# Shaping a nanobody against a DUF2188 domain

The binder covers a mixed surface on a DUF2188 domain-containing protein from Alphaproteobacteria: one face of a helix, a neighbouring proline-rich loop and parts of the adjoining strands. Hydrophobic side chains lie here among histidines and charged groups.

Target sequence: MKDVQLQVQPASGGWWIECDPPIEPTFFHSGARAETVARNLAIHLSGAGHDVRVLIEDRANQGVATQRYFAL

Starting nanobody: EVQLVESGGGTVQPGGSLRLSCEVSGTIVSRSVAGWDRQAPGKQRELVATIFPRGATRYADSVKGRFAISRDKDKNTVYLEMNNLKPEDTAVYYCDVFDLYAPDLDELASWGQGTQVTVSS

Predicted starting complex, target first:
């Protein structure tokens, strides 16, 4: 059951977080920071009752990590 | 410091309506993921509604078509319009916000203290 999907993607000069449903473009100079913020958002939303998936990409746009945060 | 103050709760008869408000200071609601959840006595806290920065909304199945989440950028406030209220909607309602731009990680998520809604039979 997909409710919210977060994707940490590379871009020129940094990293960004995509979300479905859409959020404002959220750009970070650090991939570690982008990943941390995305995971914290997933924890927050799953604690509220959403079913959340996080996908982390590398610089070649390959998925290198995925995590599912189930609604409690 | 982020502060969320919920108001608008009260006691209503079945079929009634209420509007909850969550006034936010210390962060910007329009760039945040904002939501409402609720907890009835002896129950687990459950999702009610979420609004995302670009305007998309998500609702629990139990409230779809009856509740509407919205926000007011100028007042930095999140609302929950509740219509056709039922006894099973009785709960403490909490608002929450997640600010993707918060400078400290422990300031990303913030919660209110709750407002009581009672639907008496």
């Amino acid at each position: 059951m997909k409710d919210v999907q977060l994707q940490v993607q590379p871009a020129s000069g940094g990293w960004w977080i995509e979300c479905d449903p859409p959020i404002e473009p959220t750009f970070f100079h650090s991939g570690a920071r982008a990943e941390t913020v995305a995971r914290n958002l997933a924890i927050h939303l799953s604690g509220a009752g959403h079913d959340v998936r996080v996908l982390i990409e590398d610089r070649a746009n390959q998925g290198v990590a995925t995590q599912r945060y189930f609604a409690l | 410091e982020v502060q969320l103050v919920e108001s608008g709760g009260g006691t209503v008869q079945p079929g009634g309506s209420l509007r909850l408000s969550c006034e936010v200071s210390g962060t910007i609601v329009s760039r945040s993921v904002a939501g409402w959840d609720r907890q009835a006595p002896g129950k687990q806290r459950e999702l009610v509604a979420t609004i995302f920065p670009r305007g998309a909304t998500r609702y629990a199945d139990s409230v779809k078509g009856r509740f509407a989440i919205s926000r007011d950028k100028d007042k930095n406030t999140v609302y929950l319009e509740m219509n056709n209220l039922k006894p099973e909607d009785t709960a403490v309602y909490y608002c929450d916000v997640f600010d993707l731009y918060a400078p400290d990680l422990d300031e990303l998520a913030s919660w209110g203290q709750g407002t009581q809604v009672t639907v008496s039979s």

Numbering runs sequentially along each chain rather than following an antibody scheme. All structures and binding outcomes here are computed from modelled interfaces, and none is measured.

Initially, the binder's CDR2 lies against the target's Pro21 to Glu24 loop, while CDR3 runs along the helix from Arg33 to His44. Each design is built on the incumbent, the best so far, and compared with it. Changes always refer to the binder.

## F98V + Y101G

Changing both of these CDR3 residues is predicted to diminish binding greatly. In the incumbent, Phe98 rests on the target's Asn40, Leu41 and His44, while Tyr101 touches target Thr26 and hydrogen bonds to the backbone of Pro25. The variant cannot be placed reliably. Valine has a short reach and glycine has no side chain, so lost packing at either site could be responsible.

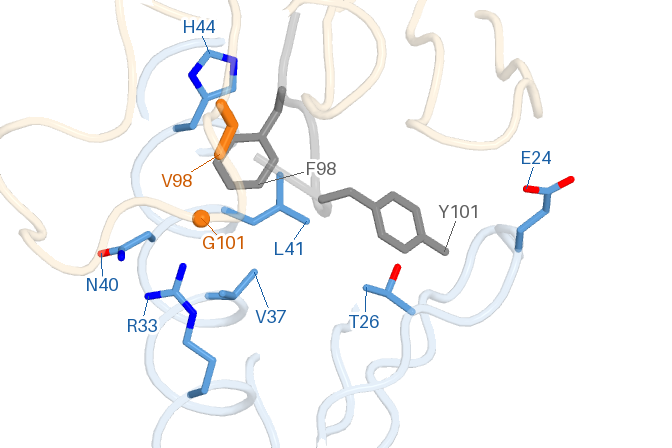
F98V + Y101G near target Thr26, Asn40, Leu41 and His44, with old side chains gray, new ones orange and target residues blue. Each close-up shows one of several predicted models, with close polar atoms joined by dashes; the discussion ignores those that don't recur across predictions.

## F52V + F98W

This design scores far below the incumbent, and its position on the target is uncertain. Phe52 in CDR2 normally covers the target's Val4, Cys19 and Pro21, a hydrophobic patch that valine may be too small to span. Tryptophan keeps position 98 aromatic but may crowd the helix. The two effects cannot be separated.

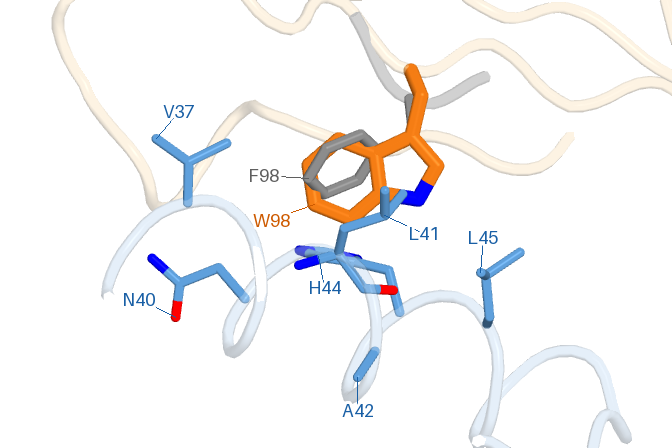
F98W beside target Val37, Asn40, Leu41 and His44.

## S30T + P53S

This pair gives a predicted gain. Position 30 in CDR1 makes no consistent target contact with either side chain. In CDR2, Ser53 keeps proline's contact with target Ile23 and adds a hydrogen bond to the Glu24 backbone. Nearby, binder Phe52 reaches Ile23 and binder Arg54 forms a backbone hydrogen bond with target Pro22, although Tyr101 loses its bond to Pro25.

Serine can donate hydrogen bonds where proline cannot, which plausibly suits the exposed backbone of this loop. Both changes are carried forward.

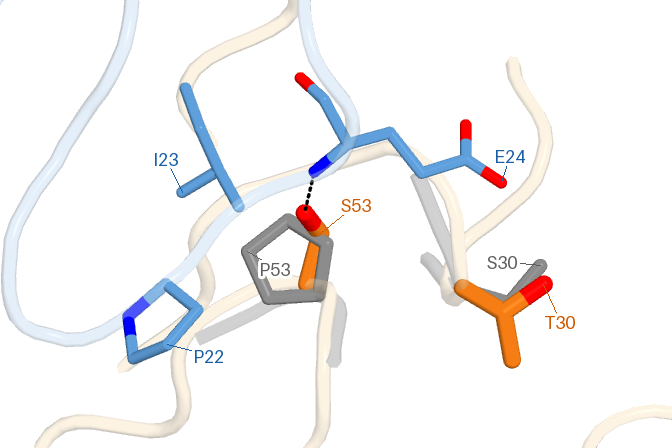
S30T + P53S, shown with target Pro22, Ile23 and Glu24.

## A34M + S53P

With methionine at 34 and proline back at 53, the nanobody is predicted to bind worse. Position 34 in CDR1 has no stable target contact before or after. Pro53 still touches target Ile23, but the bond to Glu24 disappears. Framework Leu47 also trades its contacts with the target's Ala48, Gly49 and His50 for one with Leu45, and added CDR3 packing apparently fails to compensate.

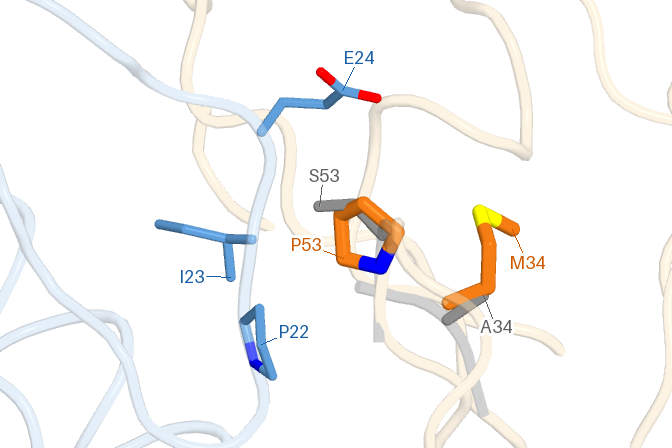
A34M + S53P, shown with the target loop from Pro22 to Glu24.

## S53P + A109T

Pairing the same proline with threonine in CDR3 brings a predicted loss. Thr109 lies against target His44, as alanine does. The bond from position 53 to Glu24 again vanishes, and binder Phe52 leaves target Ile23 while Leu100 gains contact with it. Two losses sharing Pro53 suggest that serine's hydrogen bond matters, though neither tests it alone.

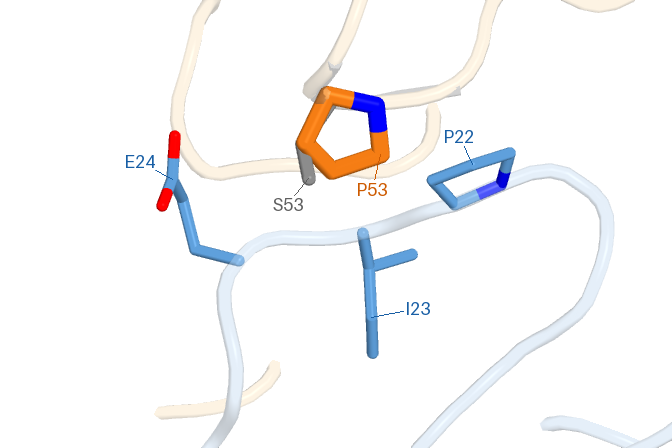
S53P next to target Pro22, Ile23 and Glu24.

## R58W + L108F

These two aromatic replacements score below the incumbent. Arg58 in CDR2 contacts the target's Pro21 and His50; tryptophan keeps His50, gives up Pro21, and both touches and hydrogen bonds to Asp3. In CDR3, Phe108 adds target Val37 to leucine's contact with Asn40. The contacts do not explain the loss, a reminder that touching more of the target need not improve a design.

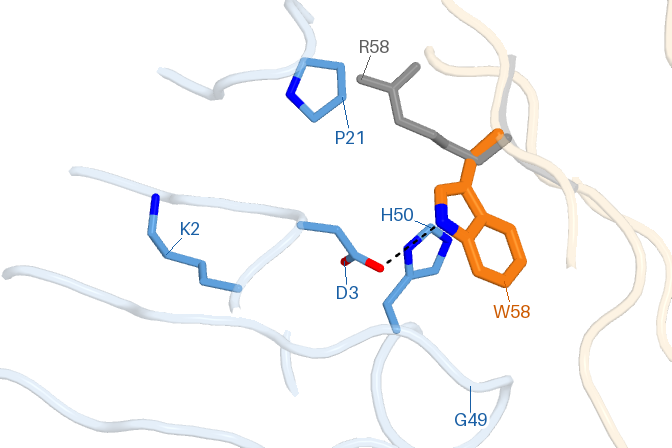
R58W among target Asp3, Pro21 and His50.

## R54L + V97L

Leucine at both positions is predicted to boost binding. In CDR2, Leu54 lies against the target's Pro22, Ile23 and Glu24, as arginine does, but without the backbone hydrogen bond to Pro22. In CDR3, Val97 has no regular target contact and Leu97 only grazes His44.

Leucine may suit the loop's nonpolar proline and isoleucine while avoiding the cost of partly burying a charge. Position 97 could also contribute indirectly. Both leucines join the incumbent.

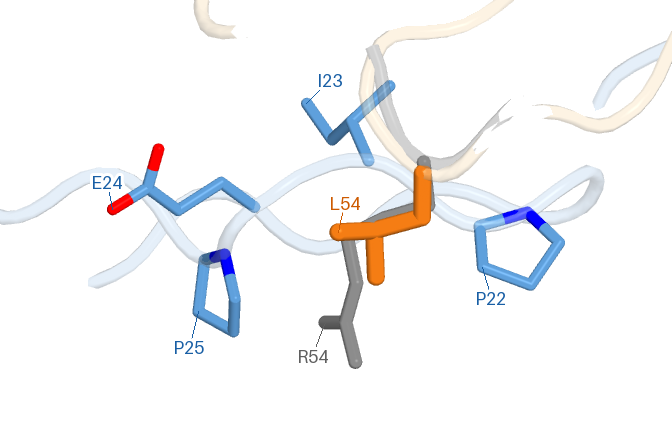
R54L against target Pro22, Ile23, Glu24 and Pro25.

## V33I + A109S

This design scores above the incumbent. In CDR1, Val33 only brushes the target's Ile23 and Leu45, whereas the longer Ile33 packs against Ile23 and Leu41, linking loop and helix. Ser109 keeps alanine's contact with target His44 and adds a hydrogen bond to it. Framework Trp111 also gains contact with target Gly47 and Ala48.

Each change adds little bulk and matches the local chemistry, so either or both could explain the gain. Both are kept.

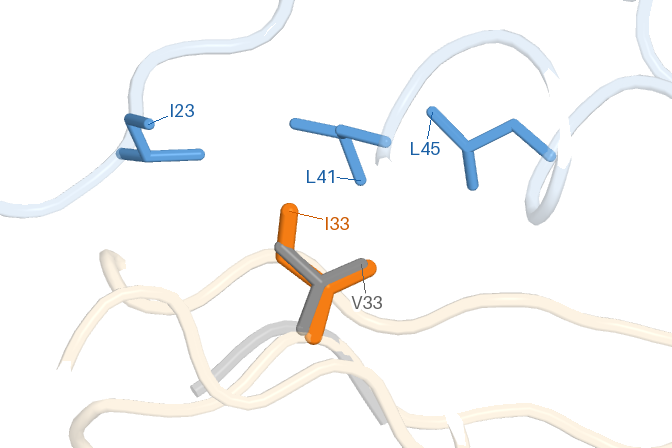
V33I beside target Ile23, Leu41 and Leu45.

## R31N + F98L

A large predicted loss follows these changes, and the model finds no dependable binding position. In the incumbent, Arg31 in CDR1 hardly reaches target Glu24, while Phe98 now covers the target's Val37, Asn40, Leu41 and His44. That makes position 98 the likelier cause: leucine is hydrophobic but lacks the broad, flat face of a ring.

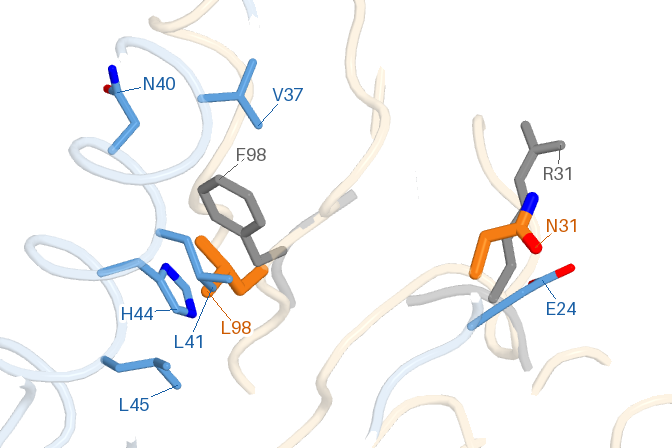
R31N + F98L overlaid on the incumbent's pose, near target Glu24, Val37, Asn40, Leu41 and His44.

## F98L + L105F

Combining Leu98 with phenylalanine at 105 is predicted to bind far worse, again with no trustworthy placement. Leu105 in CDR3 ordinarily touches target Thr36, further along the helix. A ring there evidently does not make up for removing the one at 98, and it could carry a cost of its own.

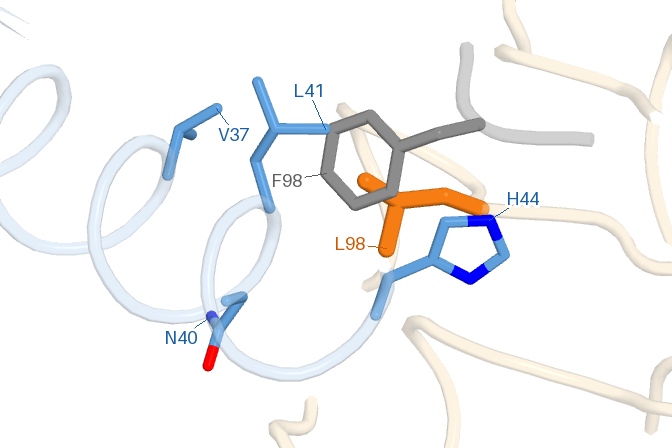
F98L facing target Val37, Asn40, Leu41 and His44.

## I33S + L54V

Shrinking these two side chains is predicted to diminish binding sharply, leaving the arrangement of the complex unresolved. The incumbent's Ile33 and Leu54 both touch target Ile23, with Ile33 also reaching Leu41 and Leu54 covering Pro22 and Glu24. A small polar serine and a shorter valine probably leave this largely nonpolar surface poorly covered.

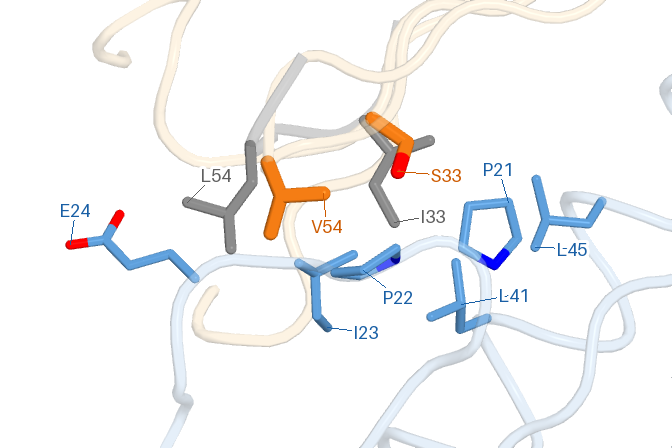
I33S + L54V overlaid on the incumbent's pose, with target Pro22, Ile23, Glu24 and Leu41.

## L97Y + S109K

These larger CDR3 residues score far below the incumbent. Tyr97 lacks even leucine's faint contact with target His44, and Lys109 touches His44 without serine's hydrogen bond. Binder Phe98 loses target Val37 and Trp111 loses Gly47 and Ala48, although binder Ala56 gains Pro21. The extra bulk, or lysine's charge, may unsettle the way CDR3 sits on the helix.

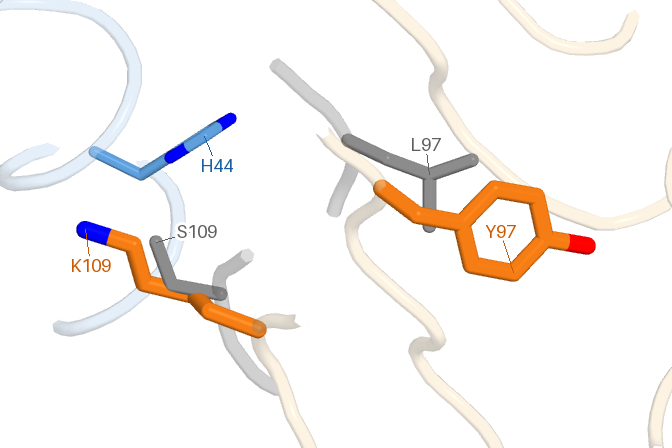
L97Y + S109K near target His44.

## F52L + Y101M

Replacing both rings with flexible nonpolar chains produces a large predicted loss. Leu52 retains the target's Pro21 and Ile23 but no longer reaches Val4 or Cys19. Met101 touches target Thr26, as tyrosine does. Elsewhere, binder Leu100 loses Ile23, and Trp111 loses Gly47 and Ala48. The uncovered patch at position 52 is the clearest explanation and fits the earlier Val52 design, but methionine may share responsibility.

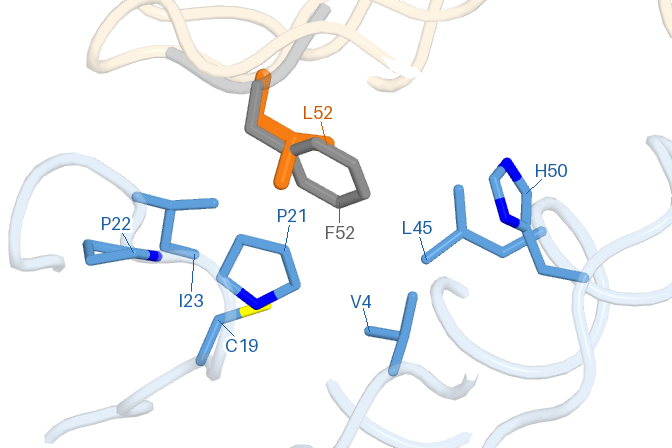
F52L beside target Val4, Cys19, Pro21 and Ile23.

## F98L + L100G

The nanobody is predicted to bind much worse with this CDR3 pair, and no reliable complex emerges. In the incumbent, Leu100 spans the target's Ile23, Thr26 and Val37, next to the helix surface under Phe98. Glycine removes that side chain and may loosen the loop. Since the other Leu98 designs also fare badly, glycine's own cost is unclear.

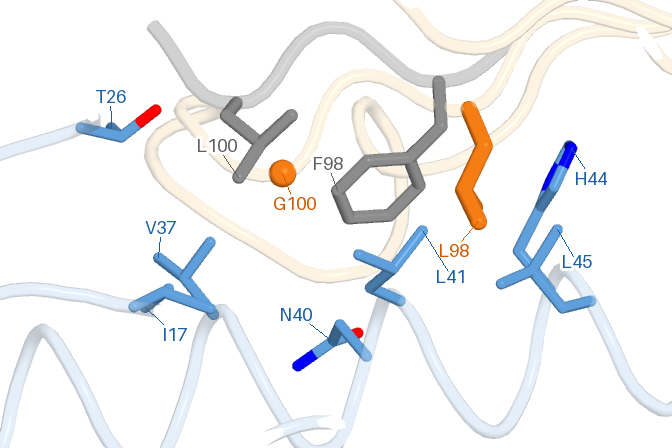
F98L + L100G overlaid on the incumbent's pose, near target Thr26, Val37, Leu41 and His44.

## I33F + S53N

This combination scores below the incumbent. Phe33 touches the same target residues as isoleucine, Ile23 and Leu41. Asn53 preserves the hydrogen bond to the Glu24 backbone but loses contact with Ile23. Binder Leu100 also leaves Ile23 and Phe98 leaves Val37, while Ala56 gains Pro21. The bulkier residues may displace their neighbours, so keeping the hydrogen bond appears insufficient without a close fit around it.

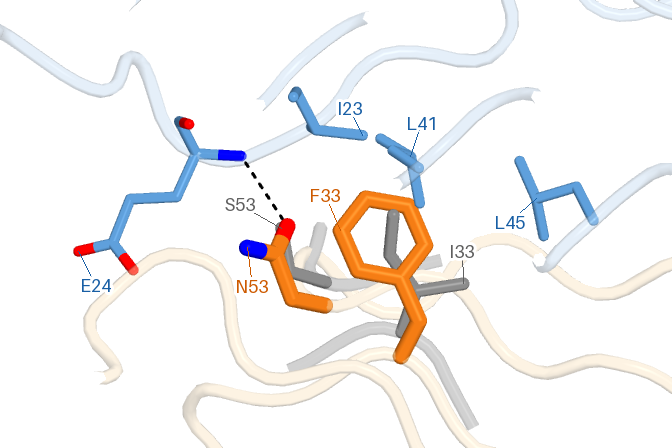
I33F + S53N with target Ile23, Glu24 and Leu41.

## R31N + R58P

Removing these two arginines leaves predicted binding about the same, and the incumbent stays. Asn31 loses a marginal contact with target Glu24. Pro58 gives up target Pro21 and only skims His50, which binder Phe52 now touches. Neither arginine appears essential, and the tolerance of Asn31 points further to Leu98 as the cause of the loss with R31N + F98L.

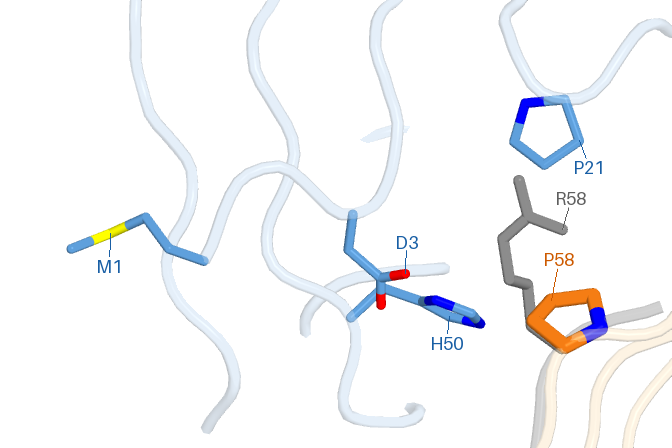
R58P near target Asp3, Pro21 and His50.

## The resulting nanobody

The best design carries S30T + V33I + P53S + R54L + V97L + A109S. It is predicted to bind far better than the starting nanobody, with moderate confidence in the modelled interface.

Final sequence: EVQLVESGGGTVQPGGSLRLSCEVSGTIVTRSIAGWDRQAPGKQRELVATIFSLGATRYADSVKGRFAISRDKDKNTVYLEMNNLKPEDTAVYYCDLFDLYAPDLDELSSWGQGTQVTVSS

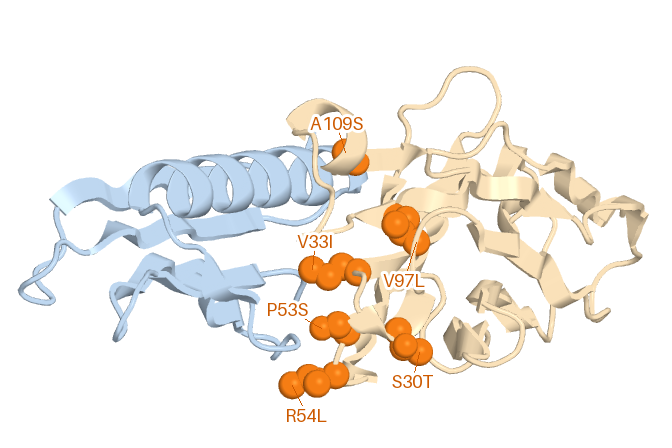
The whole final complex, with the target pale blue, the binder pale orange and side chains that differ from the start as orange spheres.

## What this target wants

The predictions favor phenylalanine at two binder positions: 98, against the target's Val37, Asn40, Leu41 and His44, and 52, over Val4, Cys19, Pro21 and Ile23. Every design that replaces either has a large predicted loss, though always alongside a second change.

Around target Ile23, they favor medium-sized aliphatic side chains, as in the binder's Ile33, Leu54 and Leu100. Small hydrogen-bonding residues suit the polar sites, with binder Ser53 meeting the Glu24 backbone and Ser109 meeting His44. The binder's Leu47, Thr50, Asp96 and Trp111 also engage the target from His44 to His50, but are never varied. Binder positions 31 and 58 appear more tolerant.

The models argue against swapping out the two phenylalanines, trimming the side chains around target Ile23, returning proline to binder position 53, or adding bulk beside target His44. They favor close-fitting nonpolar coverage, with compact hydrogen-bonding groups where the target offers a partner.